Fitting a nanobody to a DUF6876 domain

How does a binder cover a surface where oily side chains lie among acids, amides and lysines? Burying the oily groups pays, but a polar group stripped of water needs a new partner. That is the problem posed by this site on a DUF6876 domain-containing protein from Gammaproteobacteria. All structures and outcomes here are computational predictions, and none comes from an assay.

Target: MQTQLPDRRQLVSELADFCGTNCWYQHHFVKAMTYTDGVKYFADRTGSFWLIDVVATEFFQLLADQPFLSIIIKSDGNSCEIIVTDCNDNPLTVKQLSFTTMPEGEWKFYLTDDVLLLPSEY

Starting nanobody (VHH): QVQLQESGGGLVQPGGSLRLSCAASGDISGFVVVGWYRQSPGKQRELVATITRDGNTLHVYSVKGRFTISRENAKNAWYLQMNSLKPEDTGVYYCHAMDSYGRKSWGQGTQVTVSS

In silico complex, binder last:
């Protein structure tokens, strides 16, 4: 069965329109974390609510010692690498996944003040 | 509030092994994630490893392949197996837990010293 993913350039253009957020969506399990309109849009478009779950359950706690986290996903379309860095781009951890729904490319998110957001919403 | 208590710290030679234990005073099924942090002299506290309720683990780059976190819900405990210890692993190790509301619990710490 063919899953239709959005064109990368189209998606990048759409994400750039998220300059802030109107709503903060609470994570269904890790209720202390919220995410923005832009993150929800990305997850809807790419089928990647699993990424929000990974951030919430595995990376969110890193805010205890880090005021700001960058989350970088490098996808080849079939698998991905998730790199979490501090505010100075020092890698804190790396997670390898043998699957992904994300389009090929590099995708970046910020986690700060208990909110997962797009760089354009920062 | 659930109380956390570490054990298993001590003095060990480089290349040696230690196993840290964290015992909780109550049921740990409500924690989203449990783990270990450490603080070396003169440095900020840093994450070492975590394990989620579903068993997914995270180990920071500096300990990956050498340390292994595990969790035993029936005993309200989690553990850190530390192999191939290096002098830079020296520090106070704290067990840590977070519930679904972001409430954090910390142990008092146990000293690990890696010295020849």
């Amino acid at each position: 069965m063919q899953t239709q993913l959005p064109d990368r350039r189209q998606l990048v253009s759409e994400l750039a329109d998220f300059c802030g957020t109107n709503c903060w969506y609470q994570h269904h399990f890790v209720k202390a974390m919220t995410y923005t309109d832009g993150v929800k849009y990305f997850a809807d478009r790419t089928g990647s609510f699993w990424l929000i779950d990974v951030v919430a359950t595995e990376f969110f706690q890193l805010l205890a010692d880090q005021p700001f986290l960058s989350i970088i996903i490098k996808s080849d379309g079939n698998s991905c690498e998730i790199i979490v860095t501090d505010c100075n781009d020092n890698p804190l951890t790396v997670k390898q996944l043998s699957f992904t729904t994300m389009p090929e490319g590099e995708w970046k998110f910020y986690l700060t003040d208990d909110v997962l957001l797009l760089p354009s919403e920062y | 509030q659930v109380q956390l208590q570490e054990s298993g710290g001590g003095l060990v030679q480089p290349g040696g092994s230690l196993r840290l234990s964290c015992a909780a005073s109550g049921d740990i099924s409500g924690f989203v994630v449990v783990g270990w942090y450490r603080q070396s002299p003169g440095k900020q506290r840093e994450l070492v490893a975590t394990i989620t309720r579903d068993g997914n683990t995270l180990h920071v780059y500096s300990v990956k392949g050498r340390f292994t976190i595990s969790r035993e819900n029936a005993k309200n405990a989690w553990y850190l197996q530390m192999n191939s210890l290096k002098p830079e692993d020296t520090g106070v190790y704290y067990c840590h837990a977070m519930d679904s509301y972001g409430r954090k619990s910390w142990g008092q710490g146990t000293q690990v010293t890696v010295s020849s």

Residues are numbered sequentially along each chain, without an antibody numbering scheme. Each round edits the best design so far and is compared with it.

1. How does Y101K rate as a change to predicted binding? Harmful, most likely. It replaces an aromatic ring in the binder's CDR3 with a flexible positive side chain. Neither version settles into a reliable pose, so contacts cannot explain the drop. The starting design stays.

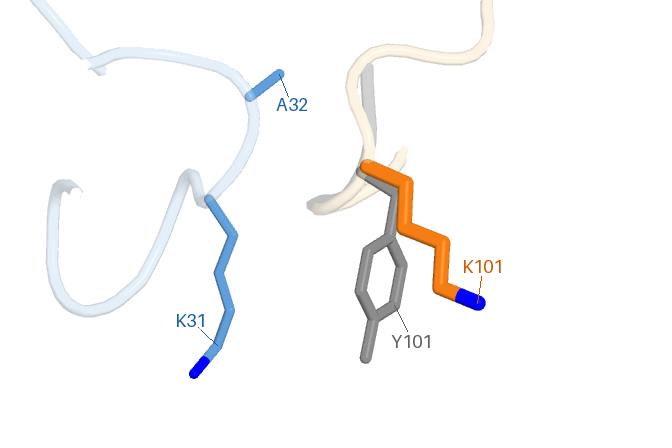
Y101K near target K31 and A32, with the old side chain gray, the new one orange and target residues blue. Each close-up shows one of several predicted models, with close polar atoms joined by dashes; the description keeps to bonds found in a majority of the models.

2. Would Y101A make a stronger or weaker binder? Weaker, by prediction. Cutting the same ring back to a methyl group also leaves the placement uncertain. The tyrosine is kept, though no contact yet accounts for its advantage.

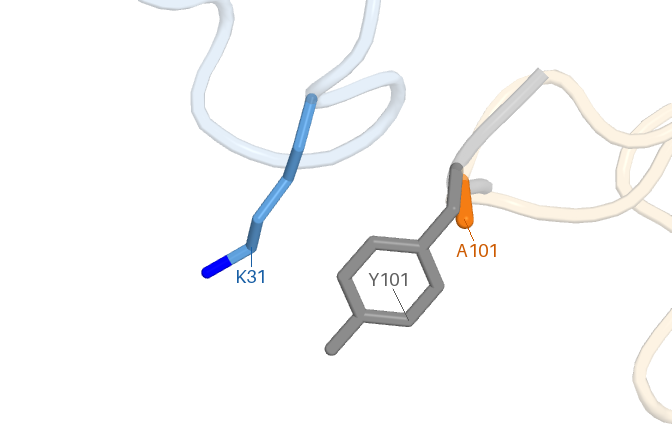
Y101A near target K31.

3. What does V33S+R53I+G102R do to predicted affinity? It rises, and all three edits carry forward. A defined pose now emerges. In CDR1, S33 hydrogen-bonds to target Q61. In CDR3, R102 lies against target F60 and forms a salt bridge with target D114. I53, in CDR2, has no lasting hold on the target. Because the edits arrive together, none can claim the gain.

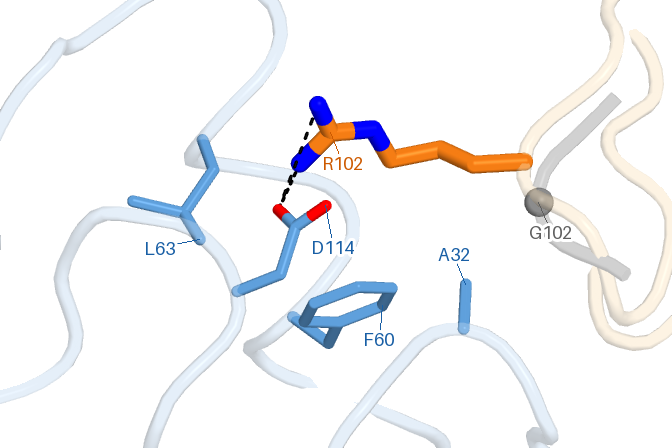
G102R with target A32, F60, L63 and D114.

4. How should N56H+L58V be rated? Very harmful to predicted binding, and it is dropped. Beforehand, CDR2 rests N56 on target E58 and L58 on target F59, L62 and T93. Afterward there is no dependable pose. Valine may be too short for that largely hydrophobic patch, or histidine may fit poorly beside the acid.

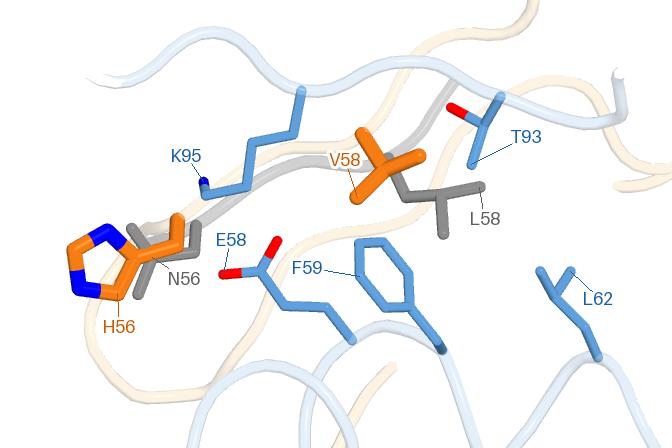
L58V and N56H with target E58, F59, L62, T93 and K95.

5. Is the binder stronger or weaker with V32K+S100Y? Much weaker in the prediction, so neither edit stays. V32 in CDR1 nestles against target F29, V30 and T57, while S100 in CDR3 makes backbone-to-backbone hydrogen bonds with target K31 and A32. The variant loses its defined placement. A charge in an oily spot or a ring beside the paired backbones could each be responsible.

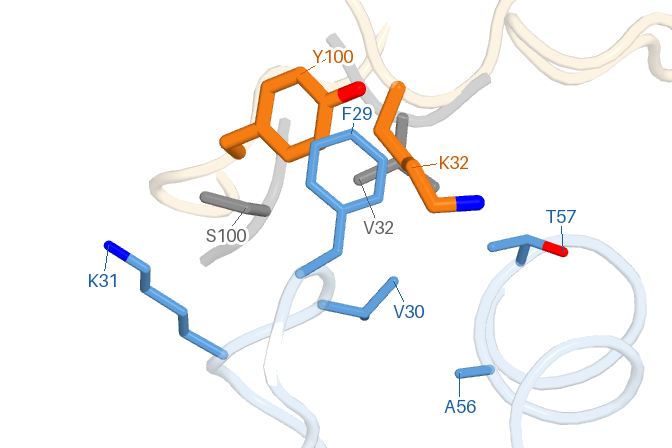
V32K and S100Y, laid onto the earlier design's pose, with target F29, V30, K31, A56 and T57.

6. How does predicted affinity respond to S33F? It falls steeply, and serine stays. Phenylalanine cannot supply the hydroxyl's hydrogen bond to target Q61, and the binder no longer docks convincingly. The ring is probably too bulky for the space beside the target helix.

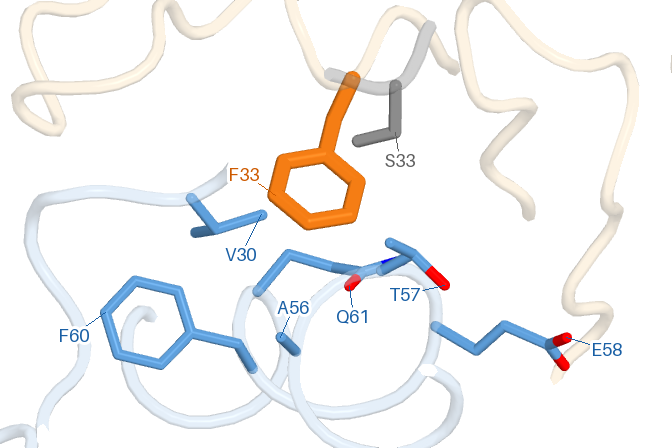
S33F with target V30, A56, T57, E58, F60 and Q61.

7. What rating does T52E earn? Strongly harmful to modelled binding, and it is discarded. The binder's T52, in CDR2, touches target T57, and with glutamate the pose becomes uncertain. A longer, negative side chain next to target E58 plausibly brings both crowding and repulsion.

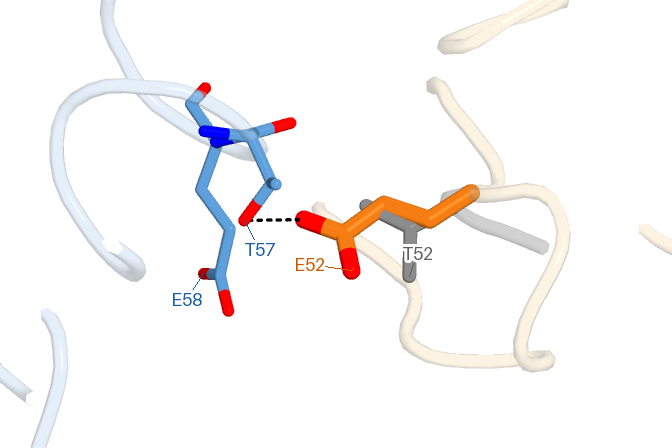
T52E with target T57 and E58.

8. Would N56D+Y101D strengthen or weaken the binder? It is predicted to weaken it greatly and is set aside. N56 had leaned on target E58 and Y101 on target K31, but no reliable pose survives. D56 may repel the glutamate, and D101, though opposite in charge to the lysine, gives up the ring's broad surface. Their shares cannot be separated.

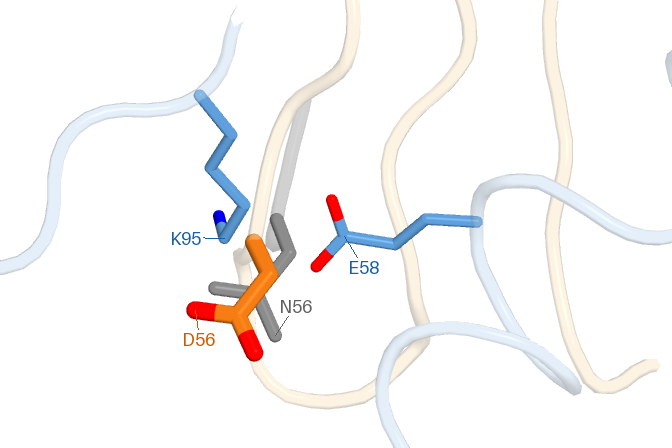
N56D with target E58 and K95.

9. Where does S33V+R102A take predicted affinity? Sharply up, and both edits carry forward. The restored V33 packs against target Q61 in place of serine's hydrogen bond. A102 only grazes target A32 and F60, and the salt bridge to D114 is gone. Elsewhere, binder M98 gains contact with target F60 and binder T52 shifts from target T57 to E58, while binder L47 leaves target L62 and binder L58 leaves target F59. The interface seems to reseat more favorably, though neither edit is isolated. The design now differs from the start only by R53I+G102A.

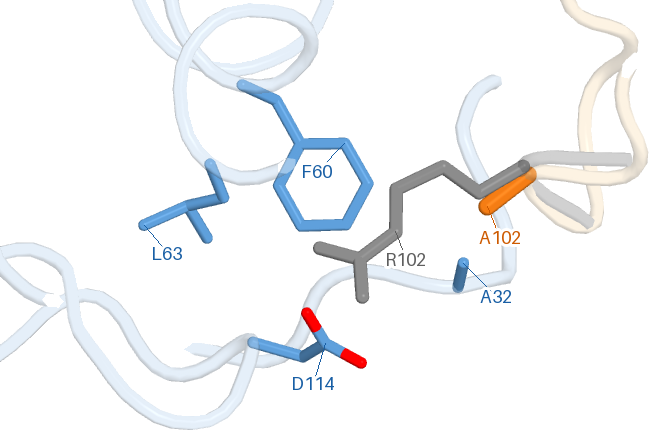
R102A with target A32, F60, L63 and D114.

10. How does V33Q+N56Q+S100E rate? Very harmful to predicted binding, so it is dropped. The original residues meet target Q61, E58 and the K31–A32 backbone, respectively, and the variant has no trustworthy pose. Each replacement is longer, which suggests crowding without showing where.

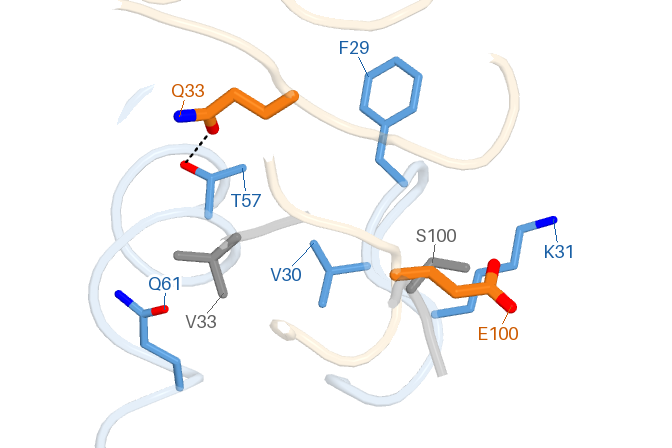
S100E and V33Q with target F29, V30, K31, T57 and Q61.

11. Does T50L+Y101A give a stronger or weaker binder? A far weaker one is expected, and neither edit is kept. T50 in CDR2 both touches and hydrogen-bonds to target Q61, while Y101 rests on target K31. Leucine has no hydroxyl, alanine has little reach, and the placement becomes uncertain. Y101A was already unfavorable in round 2, so T50L cannot simply take the blame.

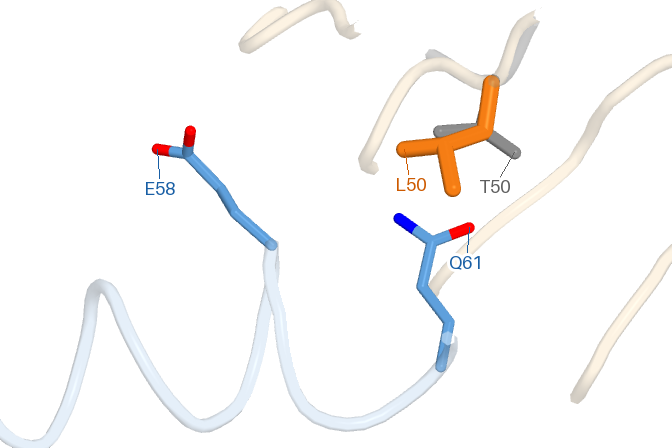
T50L, laid onto the earlier design's pose, with target E58 and Q61.

12. What becomes of predicted affinity with V33I+N56S+Y101N? It drops a long way, and the edits are discarded. They alter the side chains that meet target Q61, E58 and K31, and no clear pose remains. Isoleucine adds only one carbon, but two other side chains shrink at once, so this does not prove that position 33 is full.

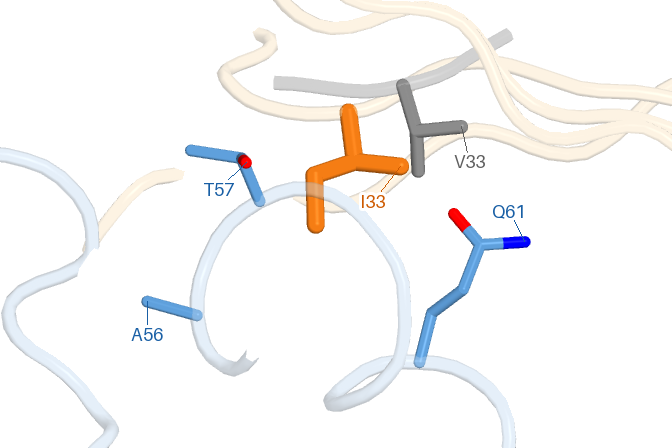
V33I with target A56, T57 and Q61.

13. How should L58I be rated? Beneficial to predicted binding, and it carries forward. The binder's residue 58 packs against target L62 and T93 both before and after, so the contacts do not explain the gain. Isoleucine keeps the same size and oiliness but branches nearer the backbone, which may improve the fit or steady the local strand.

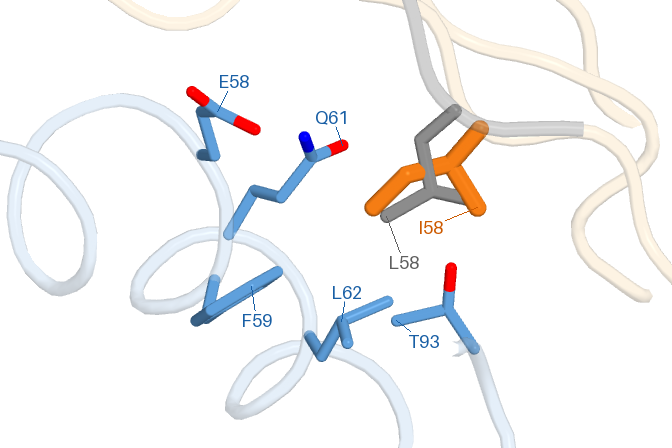
L58I with target E58, F59, Q61, L62 and T93.

14. Would N56F leave the binder stronger or weaker? Weaker, as computed, so asparagine stays. In the best design so far, N56 hydrogen-bonds to target E58 as well as touching it. Phenylalanine spreads across target E58, F59 and K95 but loses that bond, and binder D54 comes close to the like-charged E58. The extra surface apparently fails to repay these costs.

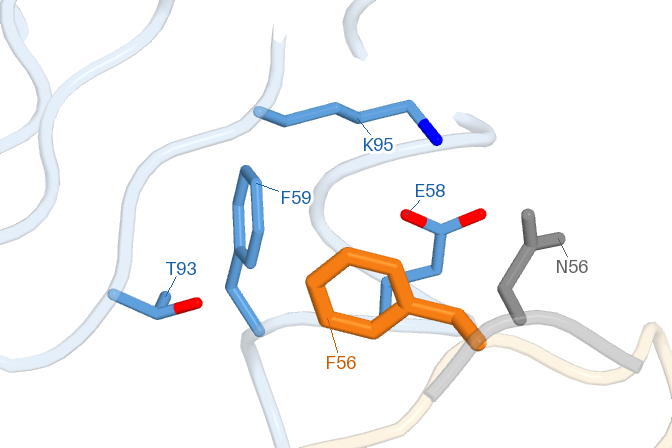
N56F with target E58, F59, T93 and K95.

15. Which way does N56S move predicted affinity? Down, and it is not kept. Serine still touches and hydrogen-bonds to target E58, so the contacts alone give no reason. Asparagine's longer amide may offer better geometry, in which case having a donor is only part of the requirement.

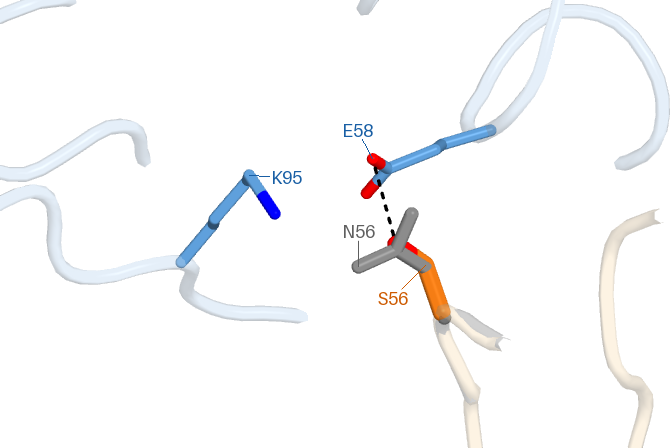
N56S with target E58 and K95.

16. What rating does I58N deserve? Severely harmful to modelled binding, and isoleucine stays. The new asparagine abandons target L62 and T93 to touch and hydrogen-bond to target E58. Binder L47, T52 and I53 pick up target L62, T57 and F29, respectively. However, framework Y37 loses its hydrogen bond and packing with target D65, and binder T50 loses its bond to target Q61. The hydrophobic side chain seems to hold the binder where those other bonds can form.

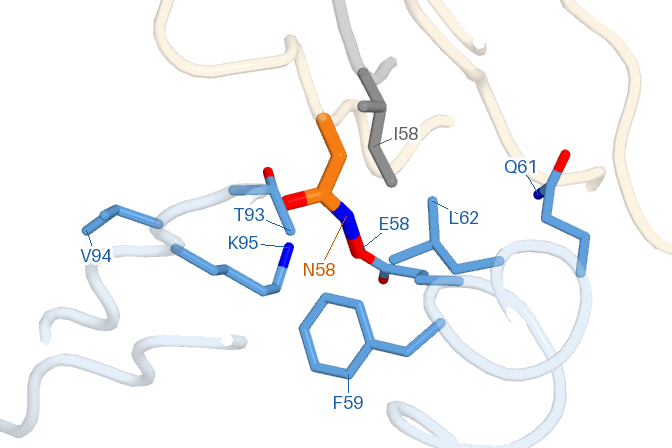
I58N with target E58, F59, Q61, L62, T93, V94 and K95.

17. Is the binder stronger or weaker after S100I? Much weaker by prediction, so serine stays. I100 keeps the backbone hydrogen bonds to target K31 and A32 and adds packing against target F29 and K31, which leaves the drop unexplained by contacts. A bulky, branched side chain may strain CDR3 here.

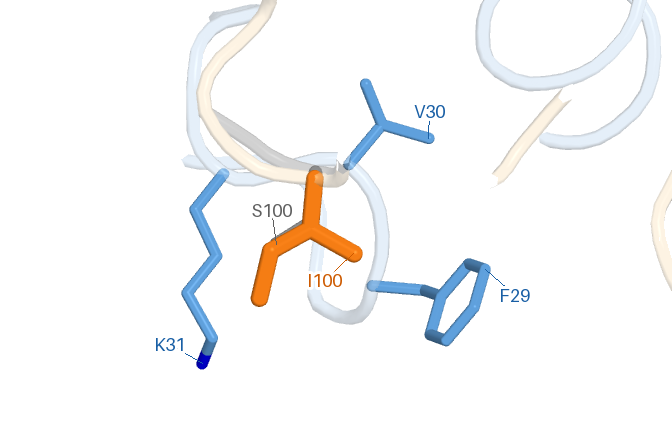
S100I with target F29, V30 and K31.

The best design overall comes from round 13 and carries R53I+L58I+G102A relative to the start. Its predicted binding is far better, and its modelled interface is well defined.

Final nanobody: QVQLQESGGGLVQPGGSLRLSCAASGDISGFVVVGWYRQSPGKQRELVATITIDGNTIHVYSVKGRFTISRENAKNAWYLQMNSLKPEDTGVYYCHAMDSYARKSWGQGTQVTVSS

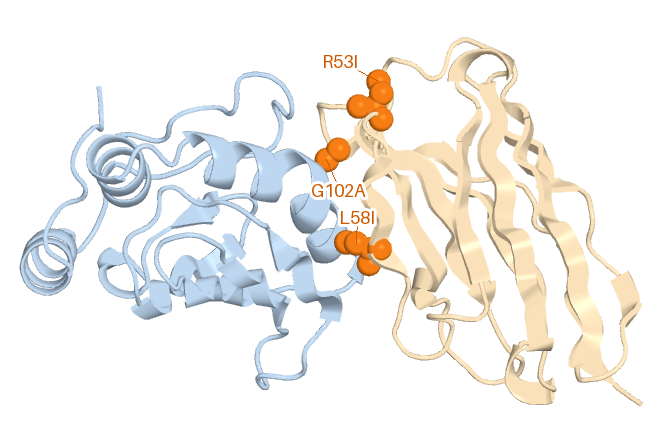
The whole final complex, with the target pale blue, the binder pale orange and side chains that differ from the start as orange spheres.

What does this target want from a binder? Along its helical surface, the predictions favor compact side chains and well-placed hydrogen bonds. Binder V33 and T50 meet target Q61, with threonine supplying the bond, and binder M98 covers target F60 and Q61. Target E58 takes neutral partners, T52 and especially the amide of N56, while target D65 pairs with the hydroxyl of framework Y37.

On one flank, the predictions favor hydrophobic isoleucine at binder 58, against target L62 and T93, with framework Y61 on target P91 and L92. On the other, they favor V32 against target F29 and V30, a small S100 whose backbone pairs with target K31 and A32, and the ring of Y101 on target K31. Y37, Y61 and M98 are never varied, so their roles rest on modelled contacts alone. I53 and A102 belong to the best design but make little direct contact.

The predictions argue against acids near target E58, a large ring at binder 33, bulk at 100, a polar residue at 58 and replacing the tyrosine at 101. They also warn against choosing an edit merely because it adds a contact, since N56F, I58N and S100I each do so and each lowers predicted affinity.